Target, an AbiEi family antitoxin domain-containing protein of a type IV toxin-antitoxin system from Atopobiaceae: MKAIDALKILAGLMASQRGFVTTAQAERAGVSRQALARLEGSGHIERVMPAVYRSCAAPSTREERVYAAWLILDRTKYAWERTRDENDAVASHATAAWLMGLGELNPEPLTFTSVERKQVRRCGIRTVKSRLQAQDVILVNSIPTTSPERTVLDLLRDGEDESLVANVLRDFASGGTTPISQAFRRRVDGMATRYGHPAGYPLFDAMIMEGARA

Starting design, a 73-residue minibinder: SELRKQFKEKSKGLSPEAQEILEKFFELLLIFKKNGMDVKELYKHMRFVAEDDDIPEEEYKKMAKIIMSLANQ

Structure prediction before any mutation:
Amino acid sequence: MKAIDALKILAGLMASQRGFVTTAQAERAGVSRQALARLEGSGHIERVMPAVYRSCAAPSTREERVYAAWLILDRTKYAWERTRDENDAVASHATAAWLMGLGELNPEPLTFTSVERKQVRRCGIRTVKSRLQAQDVILVNSIPTTSPERTVLDLLRDGEDESLVANVLRDFASGGTTPISQAFRRRVDGMATRYGHPAGYPLFDAMIMEGARA
Amino acid sequence: SELRKQFKEKSKGLSPEAQEILEKFFELLLIFKKNGMDVKELYKHMRFVAEDDDIPEEEYKKMAKIIMSLANQ
Repeated sequence: MKAIDALKILAGLMASQRGFVTTAQAERAGVSRQALARLEGSGHIERVMPAVYRSCAAPSTREERVYAAWLILDRTKYAWERTRDENDAVASHATAAWLMGLGELNPEPLTFTSVERKQVRRCGIRTVKSRLQAQDVILVNSIPTTSPERTVLDLLRDGEDESLVANVLRDFASGGTTPISQAFRRRVDGMATRYGHPAGYPLFDAMIMEGARA
Repeated sequence: SELRKQFKEKSKGLSPEAQEILEKFFELLLIFKKNGMDVKELYKHMRFVAEDDDIPEEEYKKMAKIIMSLANQ
């Protein structure tokens, strides 16, 4: 394959995937590992994590590492093949809060939830098997992401620092156009004993008050 | 489109083989412009291709001049 043909194929794939391509996606399109290595060595693409490349011509975004991690979780499928897959990985927990600009949590390790187990042996990427319903998933910058309510519940189930979750909840509550449901409030209160509070403790109200002091 | 019309006019007189290569550079230019990609990186791609595919220097210079002219439109 001539270099120009490899570049044209990669430019098309990367343009459709925010400037990114996996090694497996490139190989599926007929671009060899050797061609990728030459293009990296010549400064045309850069490796941003094992088996994921970024075009040096693409604009940078703050969430680009989250997008790259999402790609590698199903490395042979193109992004446009995944947008309607209900079993696909969804950015969750602190990563989702960070994507939505809620609270002040560190997004790393980059955390994804899926209905089916997805094994990834990569430093800095964490996967969680859990049930997901359609209302649990939104798009943030074209990345499947847990809704604000599901994100808070995931953080509580994970045992995240109560004051950090309070900041996420407060930002969600203050910025939302949708009223907080009584069902969500009860689910938050149901997590109180995980934090050492007595049963029946009003965790939701306590977290809202703590955020308001900040 | 106006850019494609200019491309067709500027590429006249090149050999069929040169026109095929130049068409691919033009398609890269269109991808870069549509997606807000840095056109300076396109010039690096073009030099890399010329060296890797053994494109004669005089032929490369003609192609590069055409692409650079269109990129500034």

The site comprised the target's N-terminal helix, a second patch from Arg38 to His44, and a loop containing Cys56 and Ala57. The binder's second helix lay along the N-terminal helix, its following loop met target Ala57, and its third helix reached across to target His44, Arg38 and Ala3. All structures and binding effects described here came from prediction, with none measured at the bench. Each round was compared with the reference, the best design up to that point.

Round 1 introduced M37E, and the variant scored far below the starting design. Met37, in the binder's loop, had packed against target Ala57, whereas the glutamate variant had no reliable pose. A charged carboxylate was probably a poor partner for alanine's methyl group.

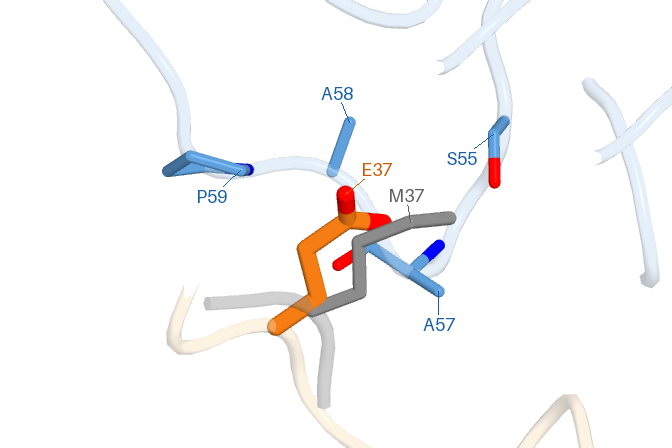
M37E near target Ala57, Ala58 and Pro59, with the old side chain gray, the new one orange and target residues blue. Each close-up shows one of several predicted models, with close polar atoms joined by dashes; the description keeps to bonds found in a majority of the models.

With L28F in round 2, the modelled interface deteriorated sharply. Leu28 on the binder's second helix had rested against target Leu7, and with phenylalanine the complex could not be placed confidently. Since both side chains are hydrophobic, the likely problem was the size and shape of the ring.

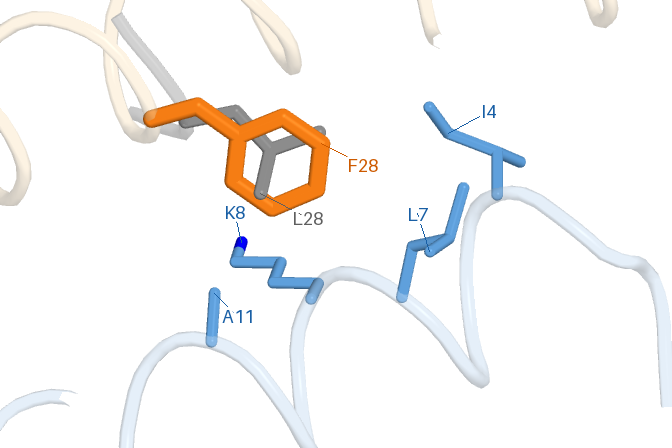
L28F beside target Ile4, Leu7, Lys8 and Ala11.

H45N, in round 3, scored level with the reference and was not adopted. Like the histidine, Asn45 on the binder's third helix packed against target Leu7 and His44 and hydrogen-bonded to the latter. A small amide could apparently do the work of the ring.

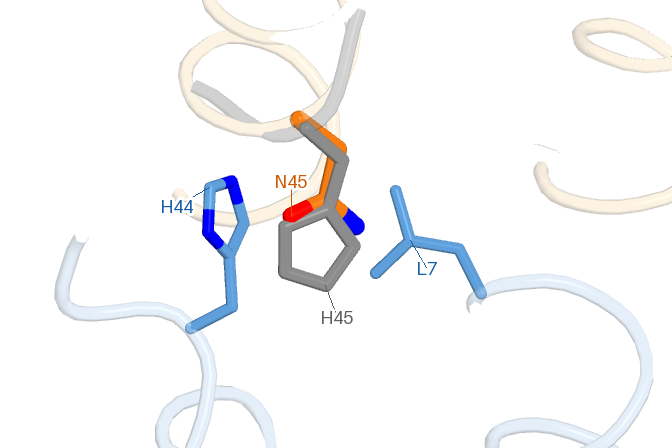
H45N with target Leu7 and His44.

Round 4 combined K44T/V49Y and scored well below the reference. Binder Lys44 had only grazed target His44, while Val49 had packed against target Ala3 and Ile4. No dependable pose emerged. Crowding by tyrosine was a plausible cause, although threonine, which favors helices less than lysine does, may have contributed.

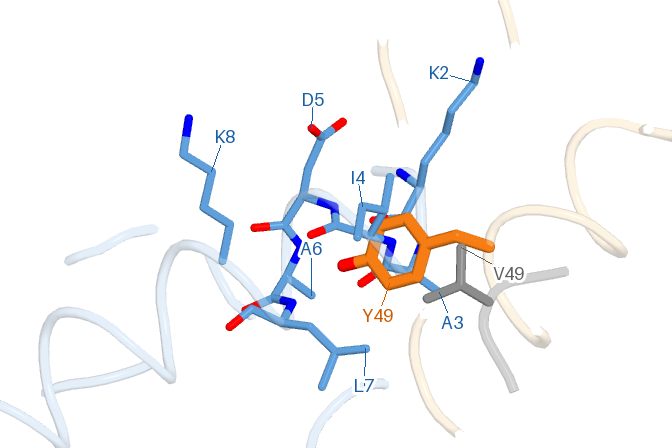
V49Y alongside target residues Lys2 to Lys8.

F48M left the modelled interface about as good as before in round 5, and was set aside. Binder Phe48 had touched target Ala3, Leu39, Ser42 and His44. Methionine retained Leu39 and His44 and reached Leu7 in place of the other two, suggesting that a flexible hydrophobic chain could fill this space in its own way.

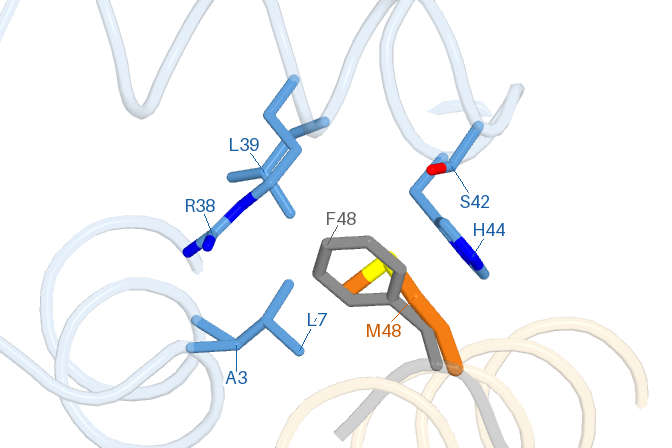
F48M among target Ala3, Leu7, Arg38, Leu39, Ser42 and His44.

The I31Y/D52Q variant of round 6 scored below the reference. Binder Ile31 had packed on target Ala11, and Asp52 had touched target Ala3 and formed a salt bridge with Arg38. The new pose was uncertain. Either added bulk against the target helix or loss of the negative charge could have been responsible.

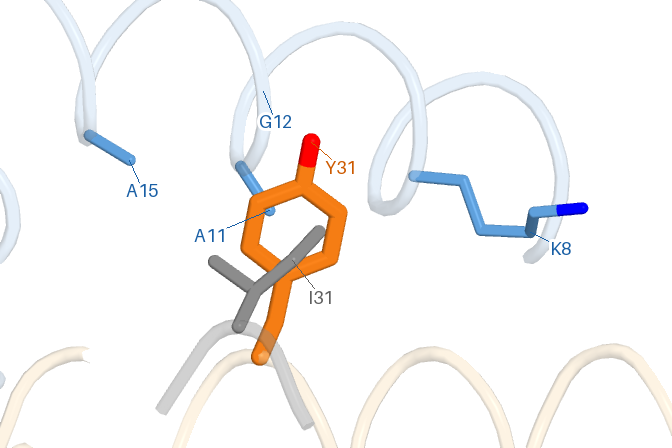
I31Y facing target Lys8, Ala11, Gly12 and Ala15.

In round 7, E27D/E41M improved the modelled interface and became the reference. Binder Glu27 had simply packed against target Lys8, whereas the shorter aspartate also formed a salt bridge with it. Met41 kept the glutamate's contacts with target Cys56 and Ala57, but offered these largely nonpolar residues an uncharged surface. Binder Lys44 also settled against target Gly43 and His44. Both mutations made chemical sense, and their contributions could not be separated.

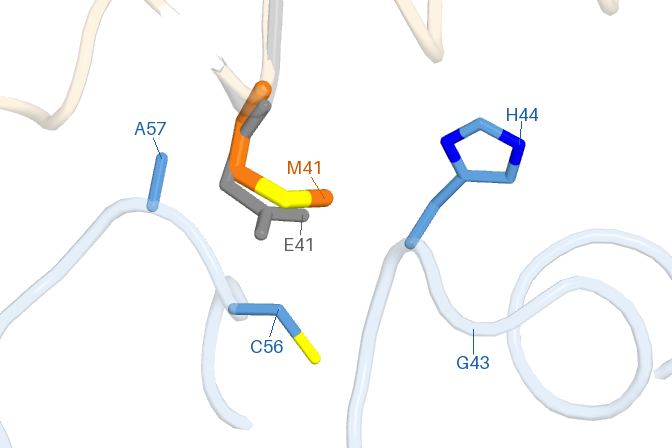
E41M near target Gly43, His44, Cys56 and Ala57.

Round 8 tested N35Q/F48K, which scored below the new reference. Binder Asn35 had packed on target Ala15, but glutamine found no steady partner. Lys48 lay against target Gly43, His44 and Cys56, away from the Ala3 and Leu39 that phenylalanine had covered. The pose shifted, costing the binder its packing of Asp27 on Lys8 and of Met37 on Ala57, as well as the backbone hydrogen bond from Asp38 to Ala57. Placing a charge in a hydrophobic position may have driven the movement.

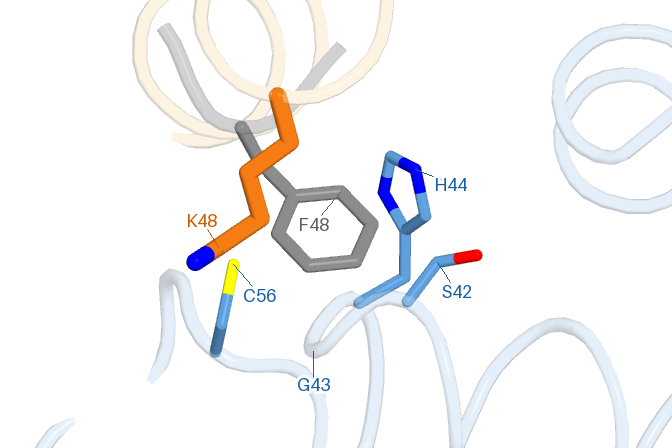
F48K with target Ser42, Gly43, His44 and Cys56.

The modelled interface deteriorated with M41H in round 9. Histidine still packed on target Cys56 and Ala57 and even added a hydrogen bond to the Cys56 backbone, but binder Asp38 lost its packing against Ala57. The rigid, polar ring seemed to suit this loop less well than methionine, despite the extra bond.

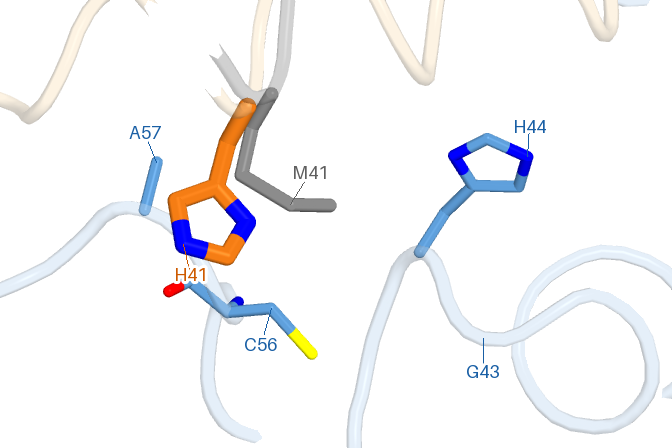
M41H beside target Gly43, His44, Cys56 and Ala57.

K44Q made no appreciable difference in round 10, so the lysine stayed. The binder exchanged packing on target Gly43 and His44 for a backbone hydrogen bond with His44. Its positive charge at this position appeared dispensable.

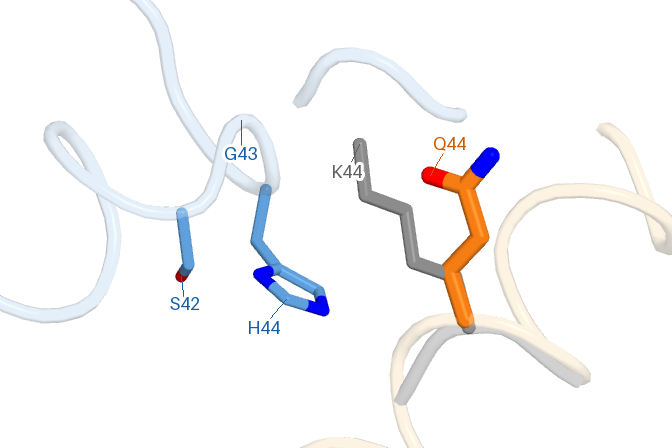
K44Q next to target Ser42, Gly43 and His44.

Round 11 paired N35K/M41K and scored below the reference. Binder Lys35 still touched target Ala15, and Lys41 still touched Cys56 and Ala57. Binder Met37 even gained contact with Ala15, and Lys44 a hydrogen bond to the target's Gly43 backbone. The contacts therefore did not explain the decline, though placing charges against nonpolar residues may have carried a cost.

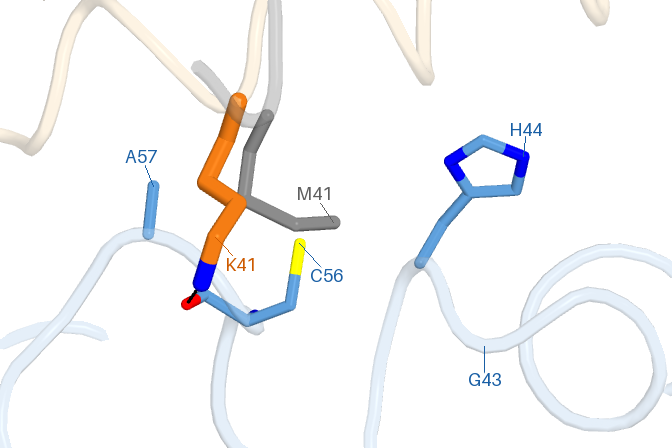
M41K near target Gly43, His44, Cys56 and Ala57.

K24E/I31W scored far below the reference in round 12. Binder Lys24 had packed on target Ile4 and Lys8 and formed a salt bridge with Asp5, which a glutamate would be expected to repel. Tryptophan meanwhile put a very large ring where Ile31 had met target Ala11. The binder had no credible placement, and either mutation could have accounted for that.

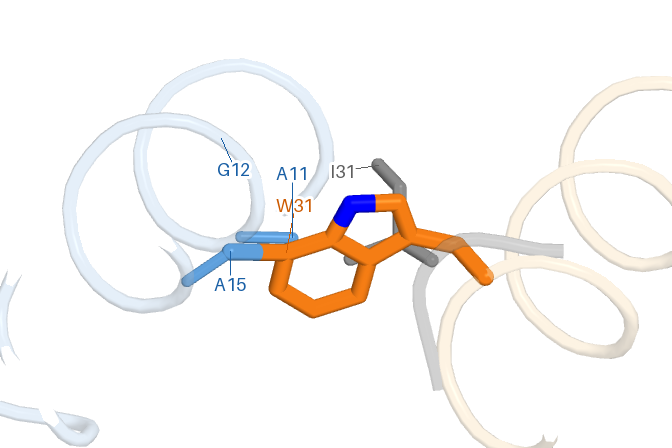
I31W opposite target Ala11, Gly12 and Ala15.

Round 13 brought M37A/V49I, and the modelled interface deteriorated severely. With the pose unresolved, the cause could only be inferred. Alanine removed most of the binder side chain that had covered target Ala57, while isoleucine added bulk where Val49 had met target Ala3 and Ile4. The result echoed rounds 1 and 4, which had altered the same positions.

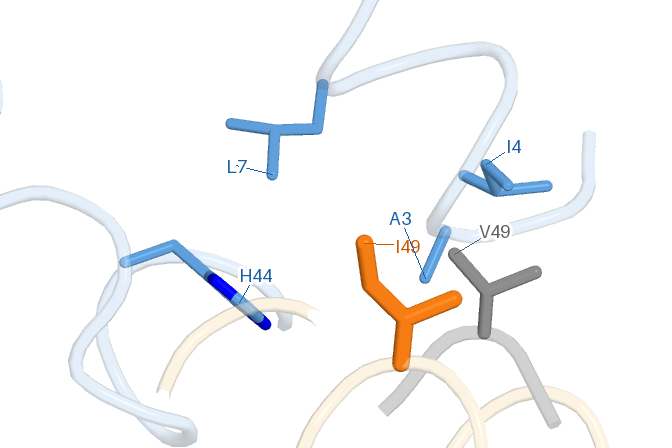
V49I with target Ala3, Ile4, Leu7 and His44.

D52E/D53E, in round 14, scored far above the reference and replaced it. On the binder's third helix, Glu52 kept the salt bridge to target Arg38 while giving up contact with Ala3. Glu53 packed on target Lys2, as the aspartate had, and added a salt bridge to it. Binder Phe48 also gained packing against Arg38. The longer acids probably reached their basic partners more comfortably, and glutamate also favors helices more than aspartate does. Neither mutation was tested alone.

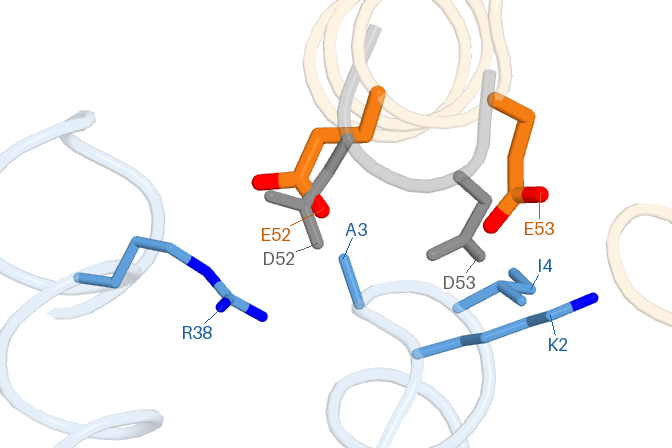
D52E and D53E near target Lys2, Ala3, Ile4 and Arg38.

The modelled interface improved with F32Y in round 15, and the mutation was carried forward. Tyr32 on the binder's second helix packed against target Ala57 just as phenylalanine had, while binder Met37 gained contact with target Ala15. No hydrogen bond from the new hydroxyl to the target appeared, so the benefit may have come from a subtle adjustment of nearby packing.

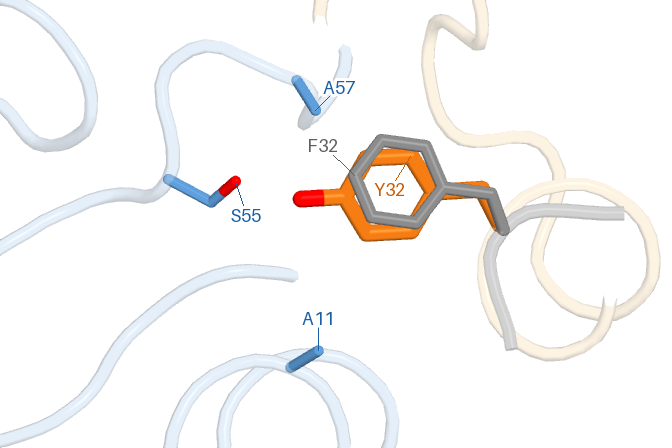
F32Y beside target Ala11, Ser55 and Ala57.

Round 16 combined F25P/F48H and scored far below the reference. Binder Pro25 still touched target Ile4, but proline tends to distort a helix, and neighboring Lys24 lost its packing on target Lys8. His48 retained target Ala3 and His44, hydrogen-bonding to the latter, yet lost phenylalanine's contacts with Arg38, Leu39 and Ser42. New packing of binder Glu52 on target Lys2 did not make up for what was probably helix strain, poorer hydrophobic coverage, or both.

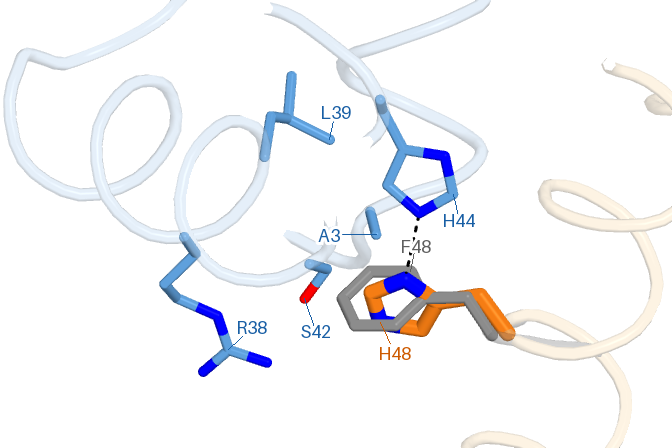
F48H among target Ala3, Arg38, Leu39, Ser42 and His44.

F25V/G36A scored on a par with the reference in round 17 and was not retained. Binder Val25 only brushed target Ile4, and Ala36 in the loop remained, like glycine, marginally in contact with target Pro59. Binder Phe48 lost its packing on Leu39 and Glu53 its salt bridge to Lys2, with little net effect. Thus neither the ring at position 25 nor that bridge appeared essential.

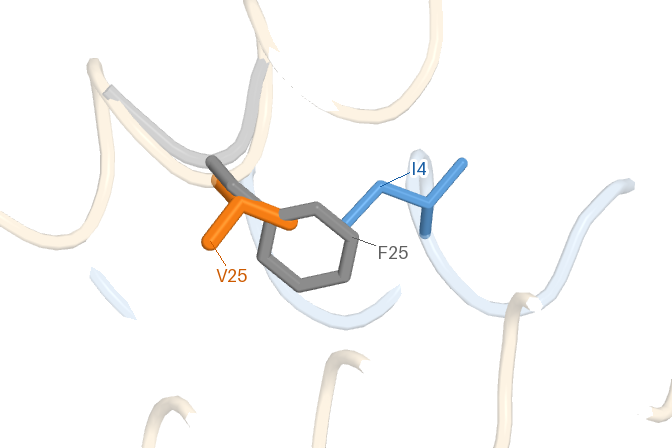
F25V against target Ile4.

The best design was the one from round 15, carrying E27D/F32Y/E41M/D52E/D53E. It scored far above the starting design, and its interface was predicted with confidence.

Final design: SELRKQFKEKSKGLSPEAQEILEKFFDLLLIYKKNGMDVKMLYKHMRFVAEEEDIPEEEYKKMAKIIMSLANQ

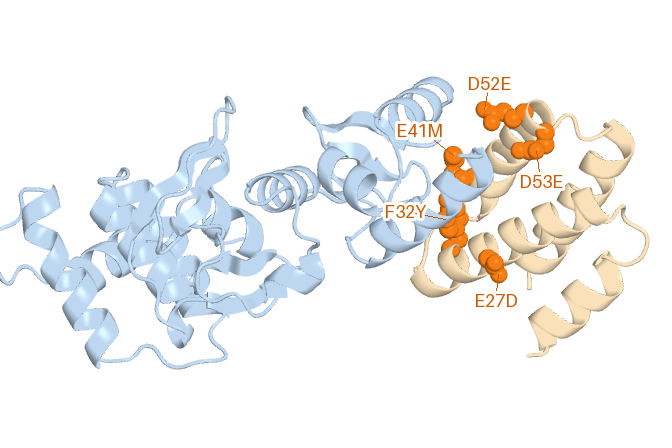
The final complex, with the target pale blue, the binder pale orange and side chains that differ from the start shown as orange spheres.

For this target, the predictions favored a closely fitted hydrophobic center. Binder Leu28, Ile31 and Val49 lay against target Ala3, Ile4, Leu7 and Ala11, and every variant that enlarged one of them fared worse, although only L28F was tested alone. Position 48 accepted phenylalanine or methionine against target Leu39 and His44. Around target Cys56 and Ala57, the preferred side chains were Tyr32, Met37 and Met41, accompanied by the backbone hydrogen bond from Asp38.

At the edges, the favored designs matched the target's charges, with binder Lys24 facing Asp5, Asp27 facing Lys8, Glu52 facing Arg38 and Glu53 facing Lys2. Positions 44 and 45 tolerated polar amides, and position 25 a smaller hydrophobic residue. The predictions argued against extra bulk along the target's N-terminal helix and against charged or polar replacements at 37, 41 and 48. With less certainty, they also disfavored proline in the second helix and the loss of complementary charges at 24 and 52.